Target, an AtuA-like ferredoxin-fold domain-containing protein: MALVQLSEIAQTRSGDKGDSSDVSIFAQNKELYEIFKQEITEERVFEHFKQLVTGPVQRFEMDNLLALKFLIDGALAGGASQSLRSDSLGKCFGSNLLRMKIEVPDHILAGAKCFRYPN

Starting minibinder: SRAAERAAAFPGFSEEQKARARAIFDRSGVPPEVQEAYLNAGPGIESYSDEERFGIVDAVNERMSMDAFREFARAAQ

Predicted structure:
Amino acid sequence: MALVQLSEIAQTRSGDKGDSSDVSIFAQNKELYEIFKQEITEERVFEHFKQLVTGPVQRFEMDNLLALKFLIDGALAGGASQSLRSDSLGKCFGSNLLRMKIEVPDHILAGAKCFRYPN
Amino acid sequence: SRAAERAAAFPGFSEEQKARARAIFDRSGVPPEVQEAYLNAGPGIESYSDEERFGIVDAVNERMSMDAFREFARAAQ
């Protein structure tokens, strides 16, 4: 088992839906996708974002695309909505999710393409 | 191989699931070619490039409301 930041092995796409955000995370292969389903739960995503959102978080599984989609309610400062949306584009939440770390079995990680570190 | 077996075992969407999903896609303005790419992306997922997967998701996300997504998830899963 290795603790891996998602940015090393995954990519995301995200966007705004009013006061909510949608974030999709894409697995490289089926083996990683099963790890993503095990590790990237609604609870962990809510905990990751809880200082920025009021929730709830819903997860949808796009098995045919090896992707998980998260619908995150209250993504704009607890739904205050009056904040200037100087950076309300949903891509911030996708990039933020990639900072989450998960445990990955070594043999699965060895088969994955490693992206450059974001530093 | 295991990867081939998993791809072959993924059943894809039933015709009933596709019909319900298409109705939601149509009301949301998702182009027909995007609908087909999404609904037929089953066992051949490893043949789709990252760019193709991102494009399908982006096009759906641009058109569908949160409520439409929730309805879609029930209809397509």

All structures and effects on binding were computed predictions, not measurements.

## Isoleucine at position 61

The first mutant carried isoleucine in place of binder Asn61, which hydrogen-bonded to target Lys17 and Lys69. Against the starting parent, it ranked about equally for predicted binding and was not kept. Isoleucine retained the backbone bond to Lys17 and packed against Lys69, perhaps offsetting the lost hydrogen bond.

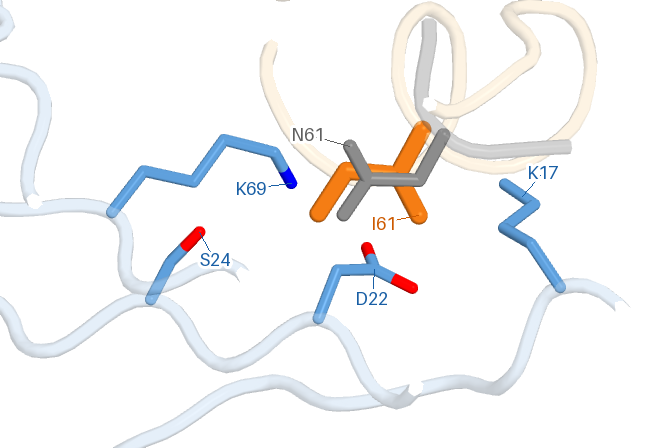
Isoleucine (orange) in place of Asn61 (gray), with target Lys17, Asp22 and Lys69 (blue). Dashes in these pictures mark polar contacts in a single prediction; the text follows the consensus of the predictions, so the two can differ.

## Leucine at position 10

Leucine was tested in place of Phe10, a loop residue resting against target Asp63 and Asn64. The predicted verdict was little change, and the parent stayed. Leucine made no steady target contact, suggesting that the ring had contributed little.

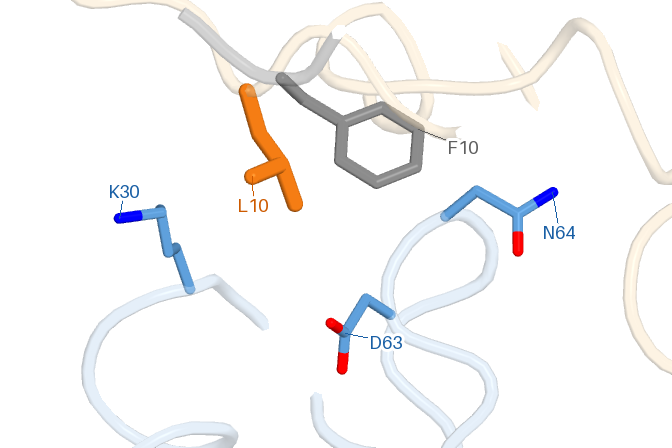
Leucine in place of Phe10, with target Asp63 and Asn64.

## Leucine at position 69

In helix 5, leucine stood in place of Phe69, which touched target Lys69. The mutation seemed to help modelled binding and was carried forward. Leucine lay against target Asp22 and Leu71 instead, and binder Asn61 gained packing with Asp22. The smaller side chain probably fitted these strands better.

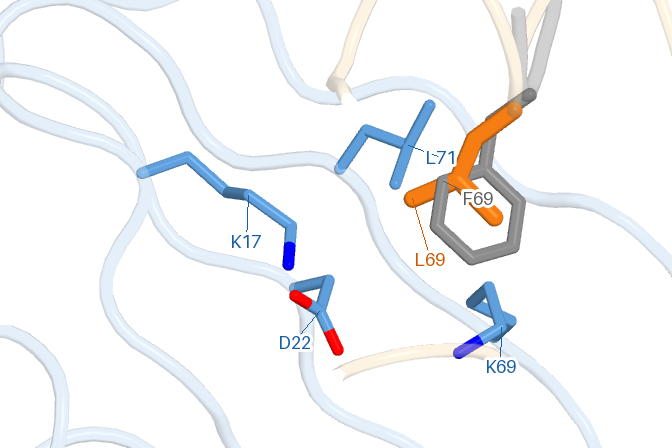
Leucine in place of Phe69, with target Asp22, Lys69 and Leu71.

## Positions 69 and 73

This mutant combined tyrosine in place of Leu69, which touched target Asp22 and Leu71, with tryptophan in place of Ala73, which touched target Phe60. Predicted affinity declined, and both were dropped. Tyrosine shifted to target Lys69, like the earlier phenylalanine, while tryptophan reached only Phe60. Either ring may have been too bulky.

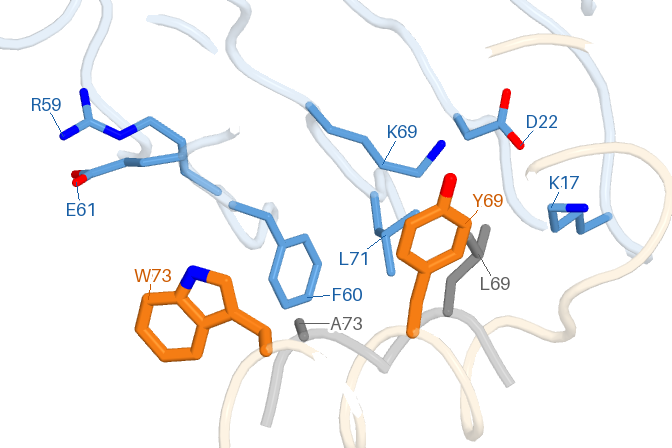
Tyrosine and tryptophan in place of Leu69 and Ala73, with target Asp22, Phe60 and Lys69.

## Positions 38 and 57

Glutamine went in place of Tyr38, which contacted target Asn64 and Leu65, and phenylalanine in place of Val57, which contacted target Phe26 and Met62. The mutant ranked below the parent for predicted binding and was discarded. Glutamine kept the backbone bond to Asn64 but lost Leu65, whereas phenylalanine added target Ser24, Leu65 and Lys69. Lost nonpolar packing or crowding by the new ring could have been responsible.

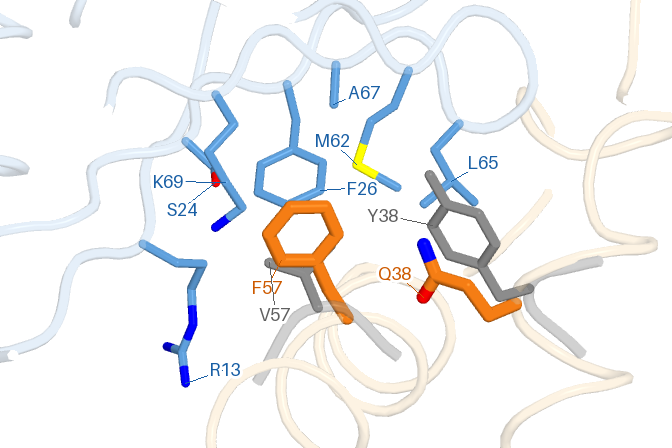
Glutamine and phenylalanine in place of Tyr38 and Val57, with target Phe26, Met62 and Leu65.

## Glutamate at position 53

Glutamate was introduced in place of Arg53, a helix 4 residue that lay against target Phe26 and Leu65 and hydrogen-bonded to the backbones of Ala27 and Leu65. The predicted result was severe impairment, so arginine stayed. Only the packing with Leu65 survived, probably because glutamate is shorter and cannot donate hydrogen bonds to backbone carbonyls.

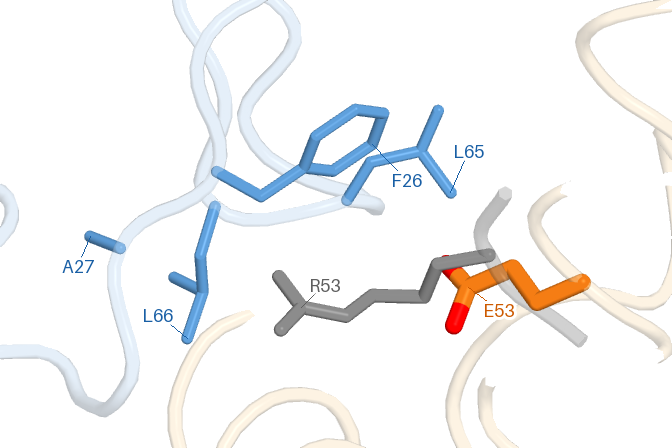
Glutamate in place of Arg53, with target Phe26, Ala27 and Leu65.

## Leucine at position 73

Leucine was placed at Ala73, whose only target partner was Phe60. This appeared to strengthen computed binding, and the mutant became the parent. Leucine spanned target Phe60, Met62, Lys69 and Leu71, while binder Arg70 and Arg74 gained packing nearby. It likely filled a largely nonpolar patch that alanine was too short to cover.

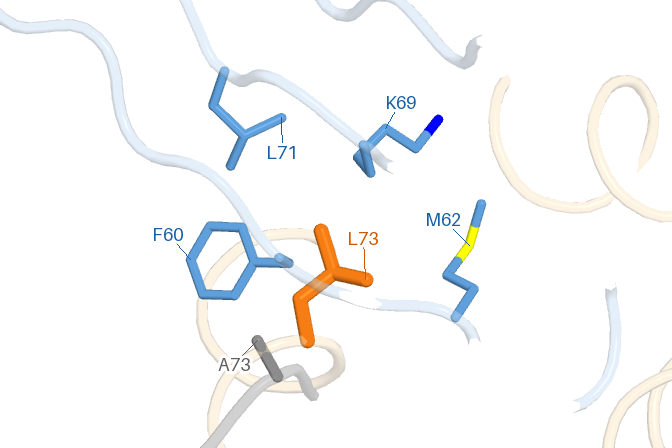
Leucine in place of Ala73, with target Phe60, Met62, Lys69 and Leu71.

## Serine at position 74

The next mutant had serine in place of Arg74, which leaned on target Phe60. Predicted affinity held steady, and the parent was retained. Serine only grazed Phe60, implying that this contact was dispensable.

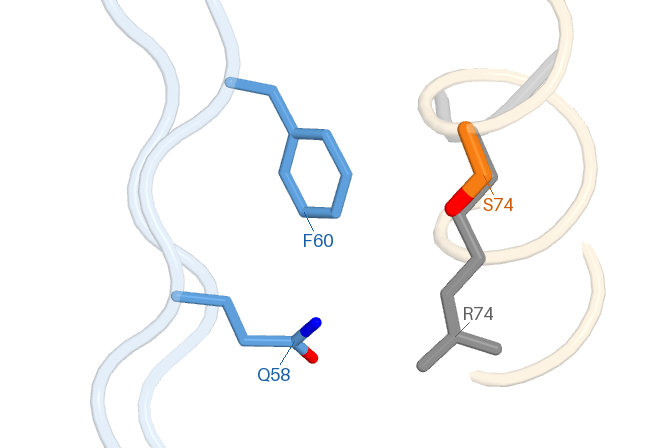
Serine in place of Arg74, with target Gln58 and Phe60.

## Glutamine at position 70

Glutamine was tested in place of Arg70, which hydrogen-bonded to target Gln58, touched Leu71 and formed a salt bridge with Asp73. The mutant ranked level with the parent for predicted binding and was not adopted. Glutamine kept only the Leu71 contact, but binder Arg74 took over the bond to Gln58, possibly compensating.

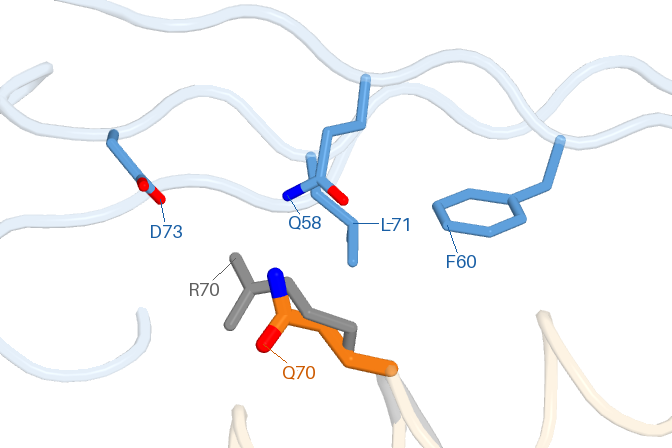
Glutamine in place of Arg70, with target Gln58, Leu71 and Asp73.

## Positions 10 and 42

Two loop mutations put tyrosine in place of Phe10, which touched target Asp63 and Asn64, and histidine in place of Gly42, which brushed Asn64. Essentially no change in binding was predicted, and neither was kept. Tyrosine met target Lys30, Tyr33 and Asp63 and hydrogen-bonded to Glu34, while histidine found no lasting partner. The contacts did not explain why no benefit followed.

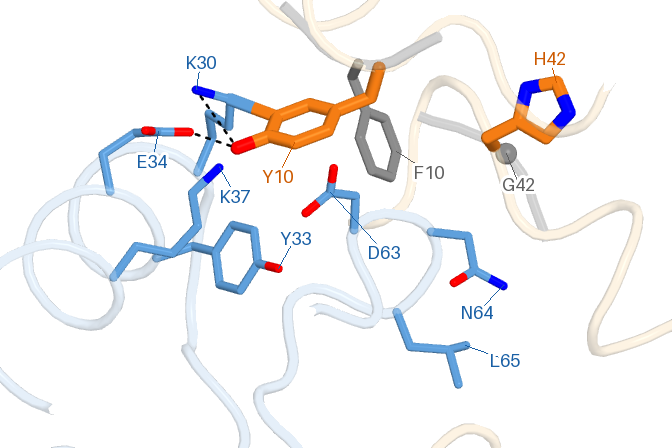
Tyrosine and histidine in place of Phe10 and Gly42, with target Tyr33, Glu34 and Asn64.

## Methionine at position 73

Methionine stood in place of Leu73, which contacted target Phe60, Met62, Lys69 and Leu71. The mutation looked neutral for modelled binding, and leucine stayed. Methionine reached all but Leu71, so a flexible nonpolar chain apparently covered enough of the patch.

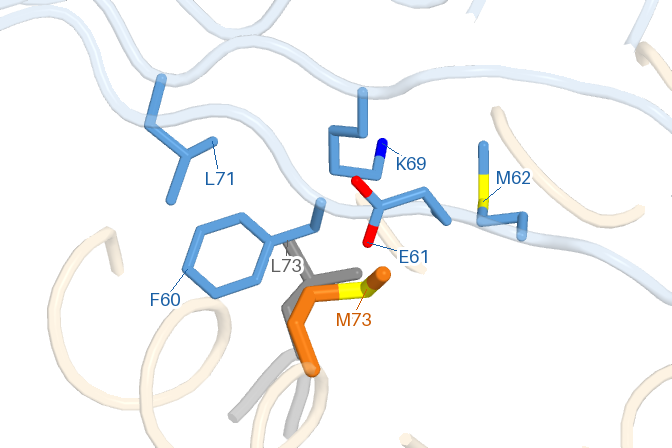
Methionine in place of Leu73, with target Phe60, Met62, Lys69 and Leu71.

## Positions 60 and 74

This mutant paired methionine in place of Val60, which had no steady target contact, with lysine in place of Arg74, which touched target Phe60. Predicted affinity improved, and both entered the parent. Methionine likewise lacked a stable partner, and lysine still touched Phe60. Binder Ile56 and Asn61 gained packing with target Leu65 and Asp22, respectively, so helix 4 may have settled more favorably, but neither mutation could be credited alone.

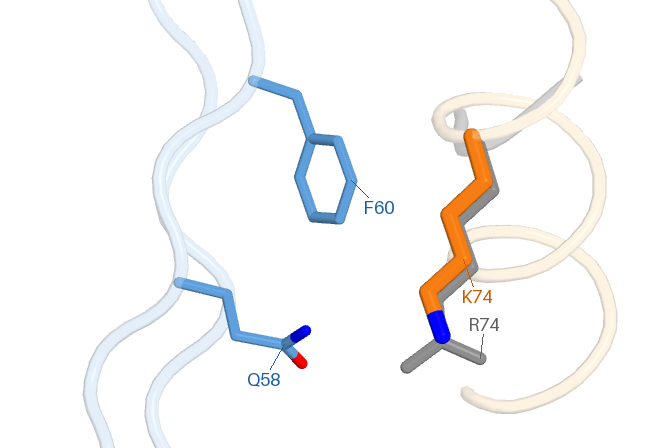
Lysine in place of Arg74, with target Gln58 and Phe60.

## Positions 38 and 76

Phenylalanine went in place of Tyr38, which met target Asn64 and Leu65 from helix 3, and isoleucine in place of Ala76, which lacked a consistent contact. The mutant ranked above the parent for predicted binding and replaced it. Phenylalanine preserved tyrosine's contacts, suggesting that the hydroxyl was unnecessary, and isoleucine skimmed target Glu61 and Met62. Elsewhere, binder Tyr48 took over from Ile45 against Leu65. The source of the gain remained unresolved.

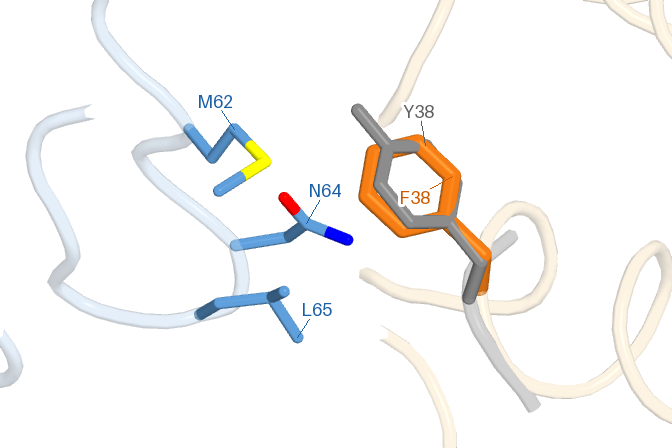
Phenylalanine in place of Tyr38, with target Met62, Asn64 and Leu65.

## Arginine at position 77

Arginine was introduced in place of the terminal Gln77, which touched target Phe60 and hydrogen-bonded to the Glu61 backbone. The computed verdict was no appreciable change, and glutamine remained. Arginine kept Phe60 and bonded to the backbone of target Arg59 instead, apparently an even trade.

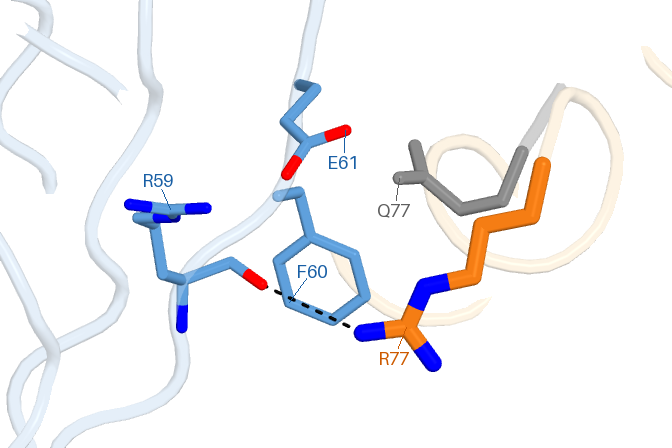
Arginine in place of Gln77, with target Arg59, Phe60 and Glu61.

## Positions 38 and 70

Leucine stood in place of both Phe38, which contacted target Asn64 and Leu65, and Arg70, which contacted target Gln58, Leu71 and Asp73. The pair seemed to hurt predicted binding and was rejected. Leu38 lost packing with Asn64 but kept the backbone bond. Leu70 touched target Phe60 and Leu71, giving up the hydrogen bond and salt bridge. Since glutamine had been tolerated there, the missing ring at position 38 may have mattered, although it was not tested separately.

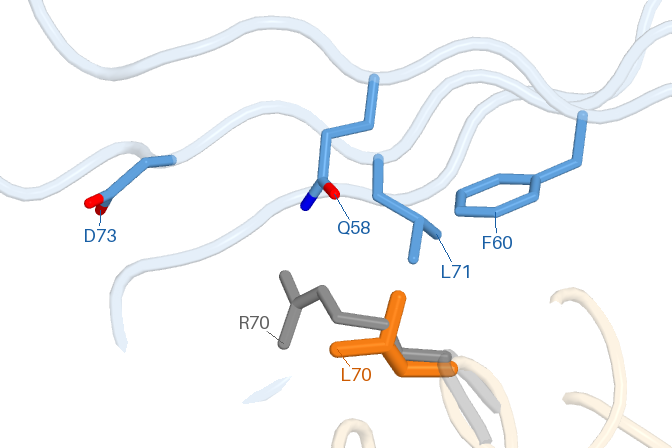
Leucine in place of Arg70, with target Gln58, Phe60, Leu71 and Asp73.

## Positions 61 and 76

Leucine was tested in place of both Asn61, which hydrogen-bonded to target Lys17, Asp22 and Lys69, and Ile76, which lightly touched target Glu61 and Met62. Predicted affinity fell, and the parent stayed. Leu61 kept the backbone bond to Lys17 and pressed against target Arg13, Ser14 and Asp22, but lost its other hydrogen bonds. Leu76 made no steady contact. Lost polar pairing may have contributed, but isoleucine at position 61 had been neutral earlier, so side-chain shape or the second mutation could also have mattered.

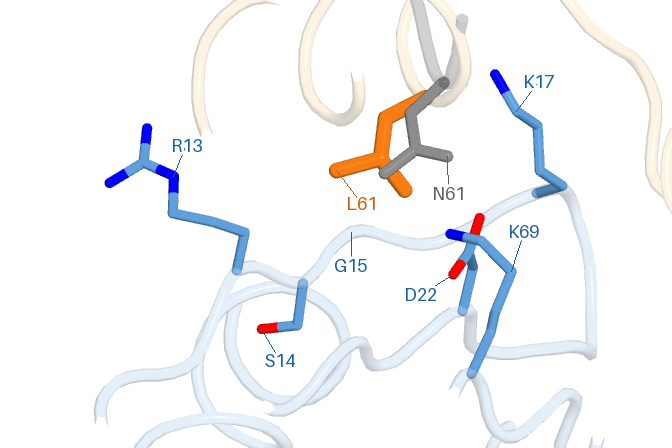
Leucine in place of Asn61, with target Arg13, Lys17, Asp22 and Lys69.

## Methionine at position 73 in a later parent

Methionine again went in place of Leu73, which still touched target Phe60, Met62, Lys69 and Leu71. Compared with the parent, the mutant ranked about equally for predicted binding and was set aside. As before, only Leu71 was lost, suggesting that the remaining packing sufficed.

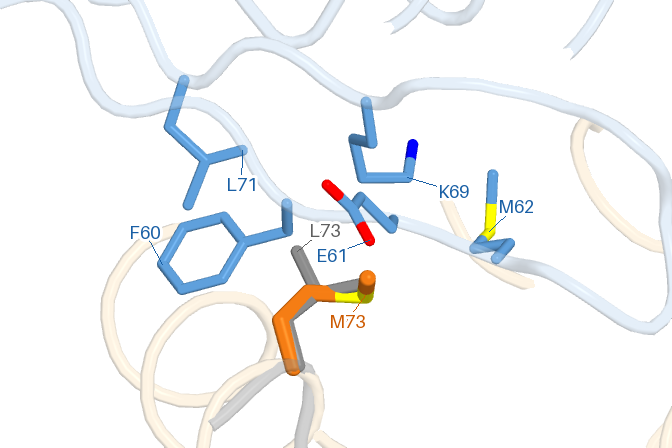
Methionine in place of Leu73, with target Phe60, Met62, Lys69 and Leu71.

## Best design and predicted preferences

The best design carried Phe38, Met60, Leu69, Leu73, Lys74 and Ile76, and ranked far above the start for predicted binding.

Its sequence: SRAAERAAAFPGFSEEQKARARAIFDRSGVPPEVQEAFLNAGPGIESYSDEERFGIVDAMNERMSMDALREFLKAIQ

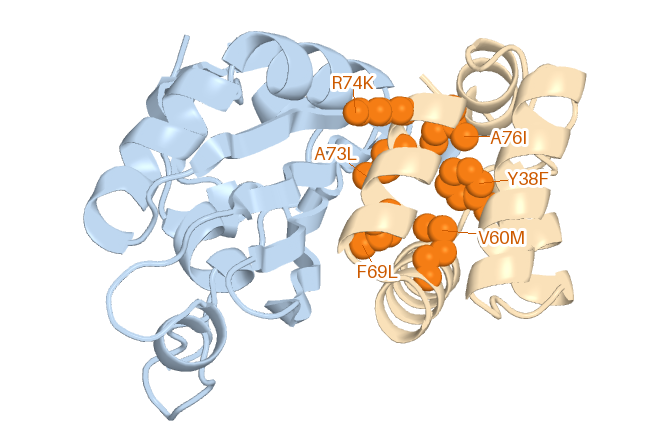
The final complex, with the target pale blue, the binder pale orange and side chains differing from the start as orange spheres.

The predictions favored medium-sized aliphatic side chains where helix 5 met the target's strands. Leucine helped on its own at binder position 69, beside target Asp22, and at position 73, over target Phe60 and Met62, where methionine served equally. In helix 4, they strongly favored Arg53 over glutamate for packing and backbone hydrogen bonds around target Phe26, Ala27 and Leu65. Paired mutations gave weaker support to an aromatic ring at binder position 38, a compact residue at 57 and asparagine at 61. Binder Phe54 and Asp58, both against target Arg13, and Met66 also held interface contacts but were never varied.

Binder positions 10, 42, 74 and 77 tolerated substitution, and position 70 accepted glutamine. The predictions argued against an acid at position 53 and, less certainly, against aromatic rings at 57, 69 and 73, leucine at 61 and removal of the ring at 38.